# Heavy-Chain and Light-Chain Replacements on a Cupin Surface

An arginine with glutamates close by on either side in the sequence marks this site: a positive charge in an acidic stretch, with greasy side chains nearby. It belongs to a cupin domain-containing protein from Caldilineae. The binder is an antibody Fv with a heavy chain (HC) and a light chain (LC). No laboratory measurements stand behind what follows: the structures and the binding effects are all computational predictions.

Target sequence: MKVFPLSERVDRTGEVALGPDESGTLTTYLIYGKLAPGETGRRLRPGEGREEILFVIEGTVRLEGAGRSDITCHSGWAVALPEGSDLWLSNLTSRPAQYVIAGGFTEPARFLQELQREARREQLQRES

Starting HC and LC, the first baseline: VH: EVQLVESGGGLVQPGRSLRLSCAASGFFVYSSDMHWVRQAPGKGLEWVSGIDWNRDDKGYADSVKGRFTISRDNAKNSLYLQMNSLRAEDTALYYCAKLINSVEPGANPLDVWGQGTMVTVSS VL: DIQMTQSPSSVSASVGDRVTITCRATQGIEKDLAWYQQKPGKAPKLLIYAASSLESGVPSRFSGSGSGTDFTLTISSLQPEDFATYYCQQNYSEPWTFGGGTKVEIK

Numbering runs sequentially along each chain as shown, not by an antibody scheme. The arginine is target R50, between E48 and E52. Each round compares its replacements with the baseline, the best design so far.

## HC D to Y at position 56, L to F at 99, I to V at 100

With these three replacements, one in the second HC loop and two in the third, is binding predicted to be tightened or loosened?

Result: Loosened, by a wide margin, in the prediction. The baseline stays. D56 starts with a side-chain hydrogen bond to the backbone of target E48, though its charge also sits near that acid. L99 and I100 only graze target D21. The model places none of the three new side chains reliably, so the contacts cannot say which one does the harm.

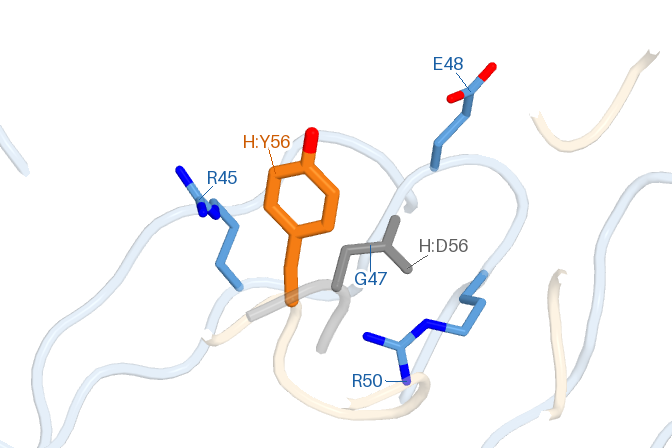
HC D to Y at position 56, with the old side chain gray, the new one orange, and target R45, G47, E48 and R50 blue. Each close-up shows one of several predicted models, with close polar atoms joined by dashes; the text counts only contacts that most of the models share.

## HC N to Q at position 54

Suppose Q replaces N at position 54, in the second HC loop. Would this be predicted a poorer binder of the target?

Result: No, about as good as before, by prediction. The baseline is unchanged. Q54 still rests against target I31, as N54 does, and its backbone gains a hydrogen bond to R50. Meanwhile HC W53 loses its contact with L18. One polar amide replaces another, which probably explains the small effect.

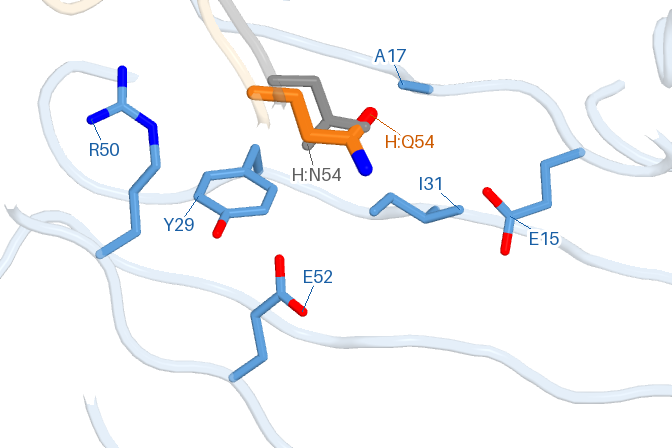
HC N to Q at position 54, shown with target E15, A17, Y29, I31, R50 and E52.

## HC Y to R at position 30

Is the variant with R for Y at position 30, in the first HC loop, predicted to be the better binder here?

Result: No, predicted comparable, so the baseline holds. Both side chains hydrogen-bond to the backbone of target L26 and pack against F105. R30 gives up F111 and the backbone hydrogen bond to R50, and HC W53 loses A17, L18 and P20. HC V103 gains a contact with E22. The losses look larger than the predicted effect, and the contacts do not explain why.

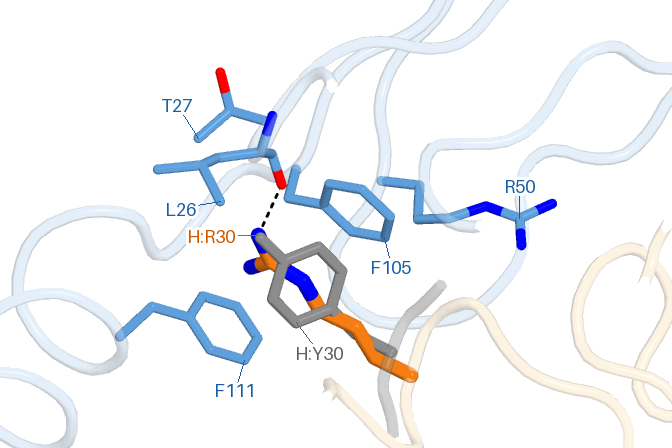
HC Y to R at position 30, shown with target L26, T27, R50, F105 and F111.

## HC R to W at position 55, S to A at 102

Choose one label for this pair, in the second and third HC loops: beneficial, detrimental, or neutral.

Result: Detrimental, and strongly so, in the prediction. Neither replacement is kept. R55 begins with salt bridges to target E15 and E52, and S102 with a side-chain hydrogen bond to E22. Neither new residue gets a dependable position in the model. Tryptophan has no positive charge to offer the two acids, a likely part of the loss, but the pair is not separated.

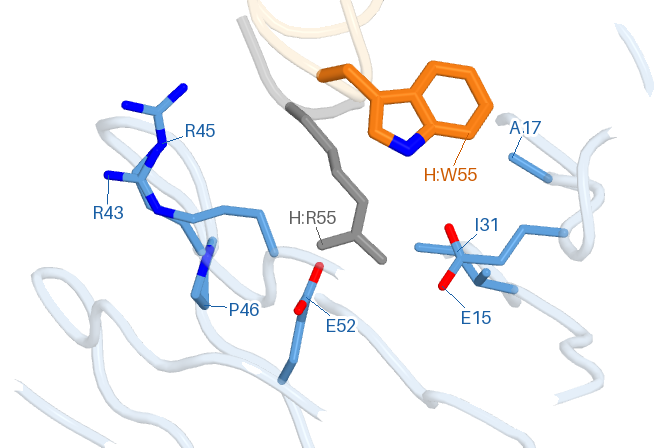
HC R to W at position 55, shown with target E15, A17, I31, R43, R45, P46 and E52.

## HC N to L at position 54

With L in place of N at position 54, is binding predicted to be tightened or loosened?

Result: Tightened, by prediction, and L54 joins the baseline. L54 keeps I31, adds target Y29, and makes a backbone hydrogen bond to R50. HC W53 also reaches F105, while HC R55 loses its salt bridge with E52. The gain probably comes from a nonpolar side chain meeting nonpolar and aromatic neighbors.

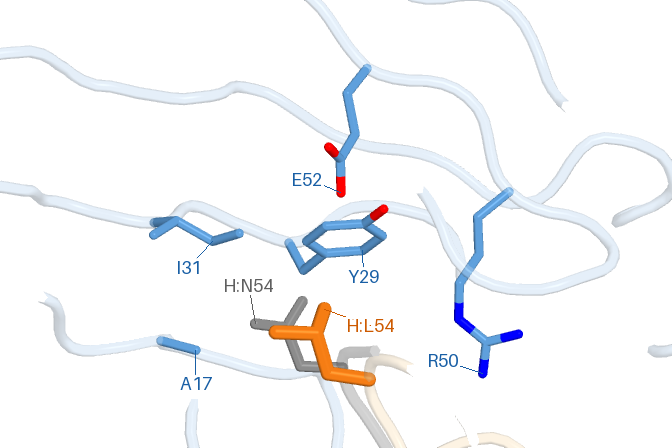
HC N to L at position 54, shown with target A17, Y29, I31, R50 and E52.

## HC N to E at position 101

Suppose E replaces N at position 101, in the third HC loop. Would this be predicted a poorer binder?

Result: Yes, a poorer one, by prediction; N101 stays in the baseline. N101 packs against target D21 and bonds to it through its backbone, and E101 holds neither contact. HC V103 also loses V16 and L18, and W53 loses F105, despite new contacts elsewhere. Repulsion between E101 and D21, both negative, is a plausible cause.

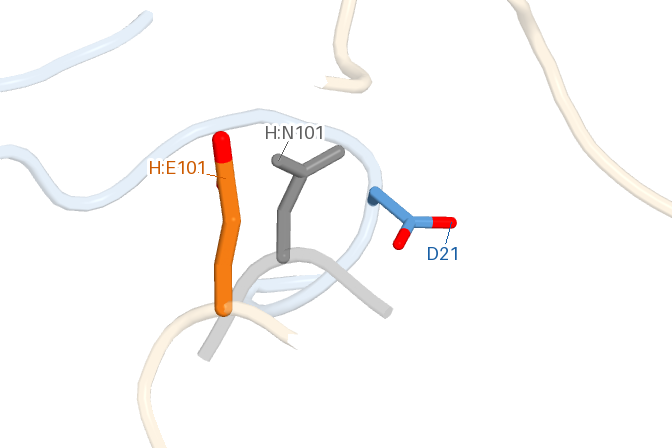
HC N to E at position 101, shown with target D21.

## HC F to Y at position 28, L to I at 110

Is the variant with these replacements, in the first and third HC loops, predicted to be the better binder?

Result: Yes, predicted better, and both become part of the baseline. F28 lightly touches target L26 and L115; Y28 packs properly against L115. Position 110 has no steady contact before or after. HC R55 gains a side-chain hydrogen bond to the backbone of R45, while HC Y30 loses its backbone bond to R50. The contacts change more at position 28, but the pair is untested separately, so the credit remains shared.

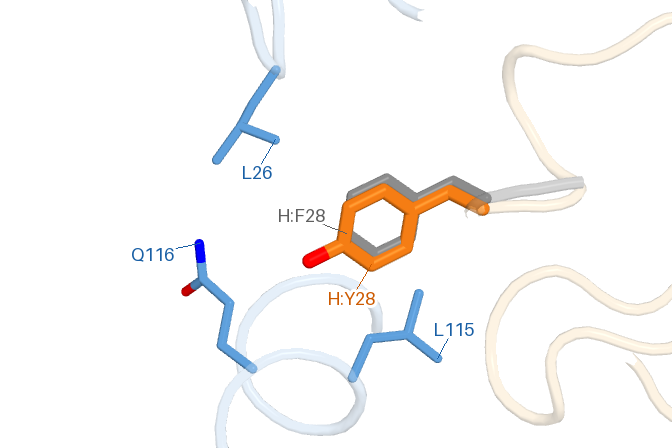
HC F to Y at position 28, shown with target L26, L115 and Q116.

## HC L to D at position 54

Choose one label for D in place of L at position 54: beneficial, detrimental, or neutral.

Result: Detrimental, by a large predicted margin, so L54 remains. D54 loses target Y29, I31 and the backbone bond to R50, keeping only a backbone-to-backbone hydrogen bond with G47. New contacts from HC Y30 and D56 do not rescue it. A charged side chain is likely a poor match for the nonpolar surface that L54 covers.

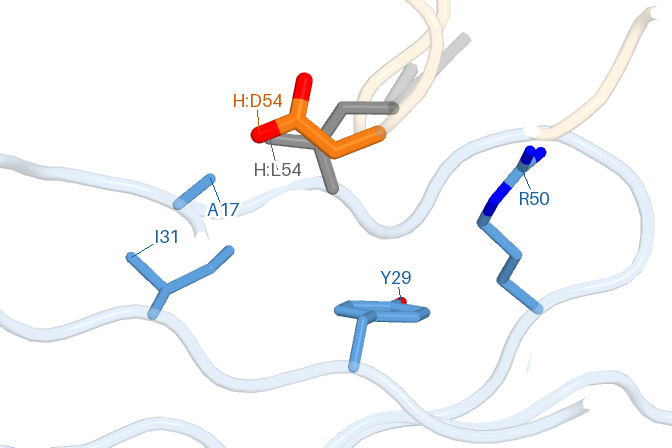
HC L to D at position 54, shown with target A17, Y29, I31 and R50.

## HC D to S at position 33, D to Y at 111, and LC E to D at 30

With these three replacements, in the first and third HC loops and the first LC loop, is binding predicted to be tightened or loosened?

Result: Tightened, by prediction, and all three enter the baseline. HC positions 33 and 111 have no steady target contact in either version. LC E30 has a salt bridge with target R12, whereas the shorter D30 merely grazes it. Elsewhere, HC Y30 regains its backbone bond to R50 and reaches P108, and S31 reaches F105, while Y28 loses L115 and Y30 loses F111. The contacts do not show which replacement helps.

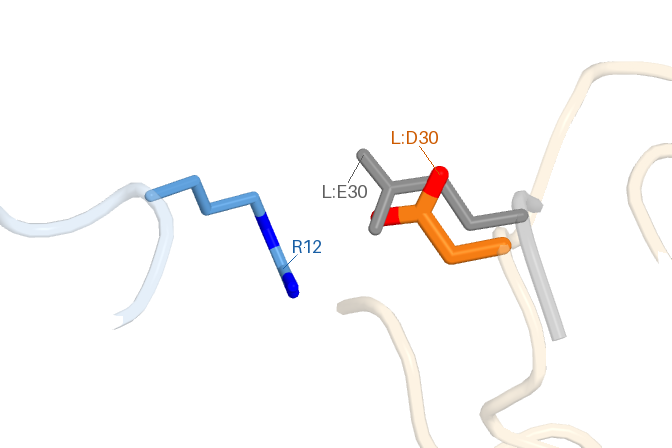
LC E to D at position 30, shown with target R12.

## HC Y to L at position 28, D to F at 56, I to S at 100

Suppose these three replacements, one in each HC loop, were present. Would this be predicted a poorer binder?

Result: Yes, a much poorer one, by prediction, and the baseline stands. L28 trades target L26 for F111 and E114. F56 packs on G47, E48 and R50, where D56 merely sits near the like charge of E48. S100 loses most of I100's contact with D21. HC Y30 shifts toward G49 and R50, giving up L26 and P108. New contacts clearly do not guarantee a better prediction, and the three effects cannot be separated.

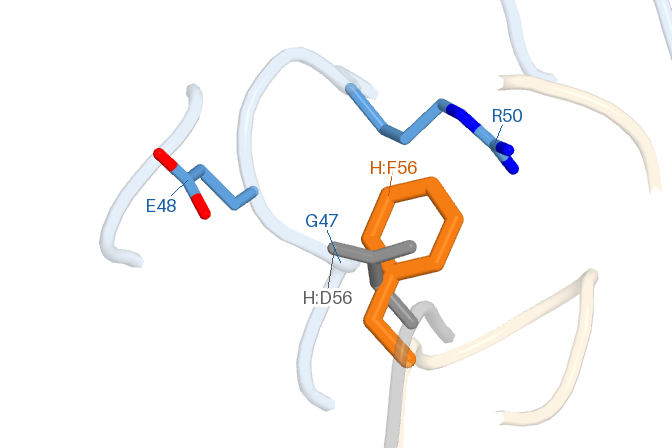
HC D to F at position 56, shown with target G47, E48 and R50.

## HC Y to R at position 30, E to W at 104, and LC Y to D at 92

Is this triple variant, changed in the first and third HC loops and the third LC loop, predicted to be the better binder?

Result: No, predicted far worse, and nothing carries forward. R30 keeps most of Y30's contacts but swaps target P108 for F111. W104 touches P5 and R9 and hydrogen-bonds to E22, but the salt bridge between E104 and R9 is gone. LC D92 loses both the packing and the backbone bond that Y92 makes with R12. Losing the E104 charge pair may contribute, though no single replacement can be blamed.

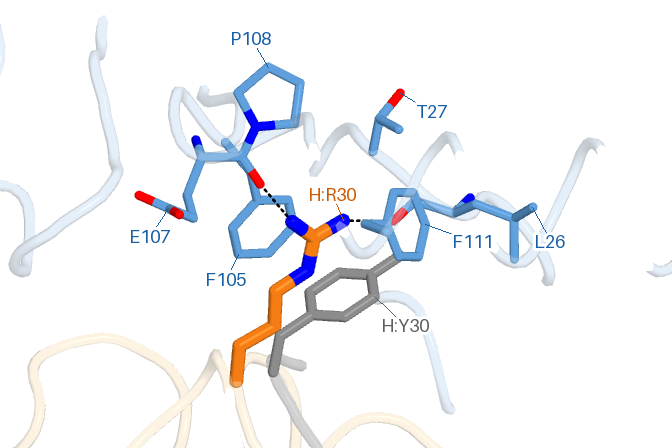
HC Y to R at position 30, shown with target L26, T27, F105, E107, P108 and F111.

## HC R to A at position 55 and LC S to I at 93

Choose one label for this pair, in the second HC loop and third LC loop: beneficial, detrimental, or neutral.

Result: Detrimental, strongly so, in the prediction; R55 and S93 remain. A55 loses the salt bridge with target E15 and only skims R45 and R50. HC W53 loses L18 and P20, and HC Y30 its backbone bond to R50. LC S93 has just a faint contact with R12, and I93 has none. The missing positive charge at 55 is the likelier cause, but the pair is not separated.

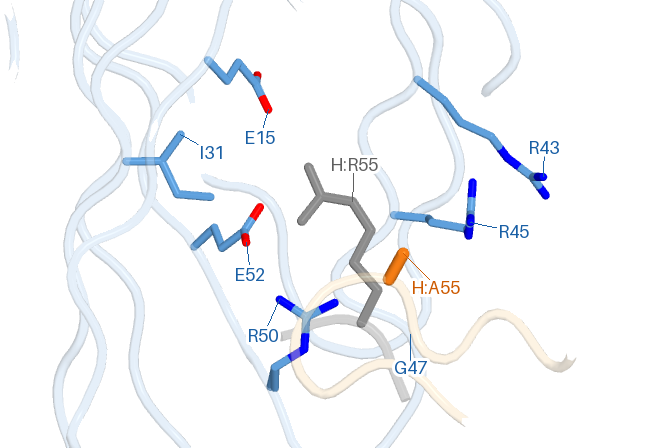
HC R to A at position 55, shown with target E15, I31, R43, R45, G47, R50 and E52.

## HC R to V at position 55 and LC D to G at 32

With this pair, in the second HC loop and first LC loop, is binding predicted to be tightened or loosened?

Result: Loosened, again by a wide predicted margin, so neither is adopted. Two salt bridges vanish: HC R55 with target E15, and LC D32 with R12. V55 and G32 make no steady contact. HC W53 and Y30 also lose their backbone bonds to R50. Uncharged side chains cannot replace either charge pair, which probably matters, but the shares are unknown.

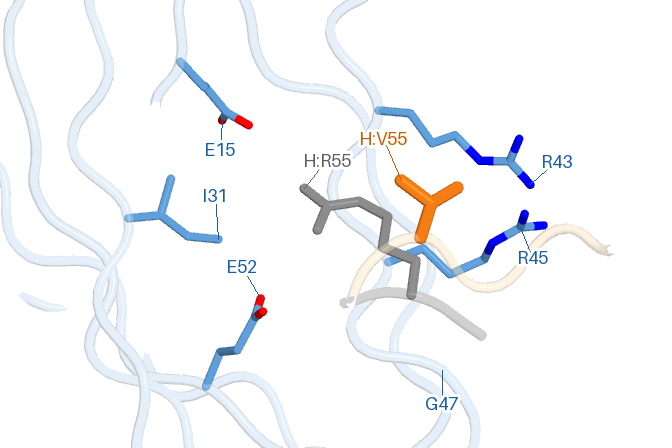
HC R to V at position 55, shown with target E15, I31, R43, R45, G47 and E52.

## HC L to A at position 99, N to D at 101, E to A at 104

Suppose these three replacements in the third HC loop were present. Would this be predicted a poorer binder?

Result: Yes, a poorer one, by prediction, and the baseline keeps its residues. D101 retains the backbone bond to target D21 but puts a like charge beside it. A104 loses the salt bridge with R9, and position 99 grazes D21 either way. New salt bridges, HC D56 with R50 and LC D30 with R12, do not compensate. Poorer charge matching at 101 and 104 is a reasonable inference, without dividing the blame.

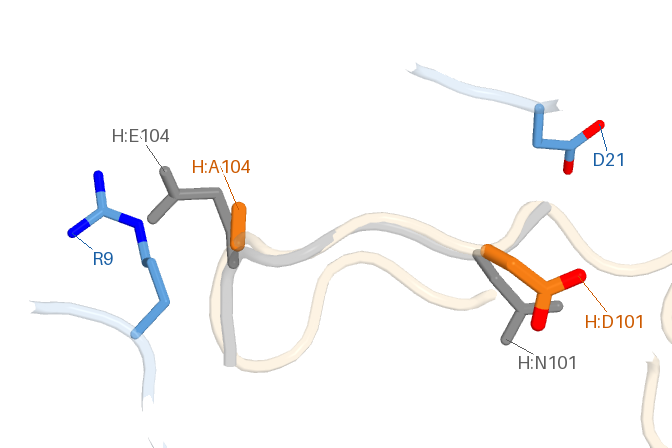
HC N to D at position 101 and E to A at 104, shown with target R9 and D21.

## HC Y to D at position 28 and LC D to N at 30

Is this variant, changed in the first loop of each chain, predicted to be the better binder?

Result: No, predicted worse, and the baseline is unchanged. D28 leaves target L26 for F111. HC Y30 loses its side-chain hydrogen bond to the backbone of L26, and S31 loses P20. LC N30 drops the faint contact D30 has with R12. A charged residue probably suits L26 less well than tyrosine, though the LC replacement may also contribute.

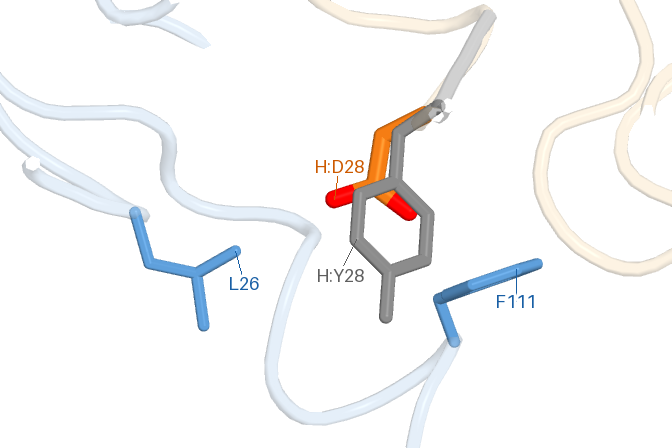
HC Y to D at position 28, shown with target L26 and F111.

## The best design

The overall best is the baseline formed with HC S33, HC Y111 and LC D30, which also carries HC Y28, L54 and I110. It is predicted to be far better than the start.

Final HC and LC: VH: EVQLVESGGGLVQPGRSLRLSCAASGFYVYSSSMHWVRQAPGKGLEWVSGIDWLRDDKGYADSVKGRFTISRDNAKNSLYLQMNSLRAEDTALYYCAKLINSVEPGANPIYVWGQGTMVTVSS VL: DIQMTQSPSSVSASVGDRVTITCRATQGIDKDLAWYQQKPGKAPKLLIYAASSLESGVPSRFSGSGSGTDFTLTISSLQPEDFATYYCQQNYSEPWTFGGGTKVEIK

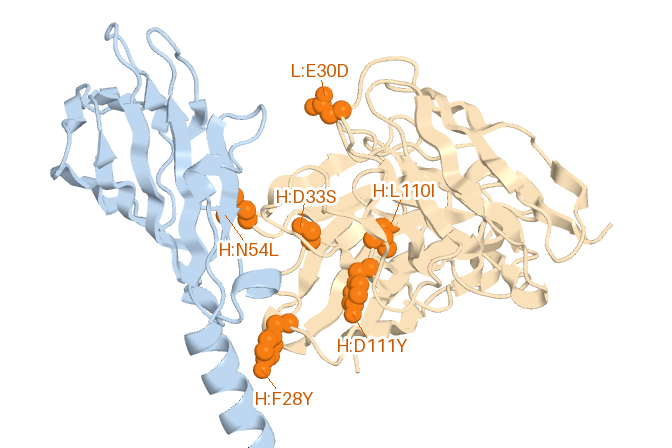
The whole final complex, with the target pale blue, the binder pale orange, and side chains that differ from the start as orange spheres.

## What this target wants from a binder

The clearest lesson is at HC 54, where every replacement is tested alone. The predictions favor leucine against Y29 and I31, rate asparagine and glutamine about equal, and strongly disfavor aspartate.

At HC 55 they favor arginine, facing E15. Tryptophan, alanine and valine all fare far worse, though always with a partner replacement. At HC 101, beside D21, asparagine is favored: glutamate is worse alone, and aspartate is worse within a group.

Other preferences are more tentative. Tyrosine at HC 28 arrives in a favorable pair, while leucine and aspartate there appear only in losing combinations. HC 30 tolerates tyrosine or arginine in the one isolated comparison. Keeping aspartate at HC 56, glutamate at HC 104 to pair with R9, and LC D32 and Y92 near R12 is the cautious choice, since their replacements are tested only in groups. HC W53 and V103 cover much of the nonpolar surface in the model, but neither is ever replaced.

Overall, the predictions favor nonpolar side chains over Y29 and I31, positive charge toward E15, and negative charge toward R9 and R12. They advise against acids beside D21 or on the greasy patch, and against judging a replacement by its number of new contacts.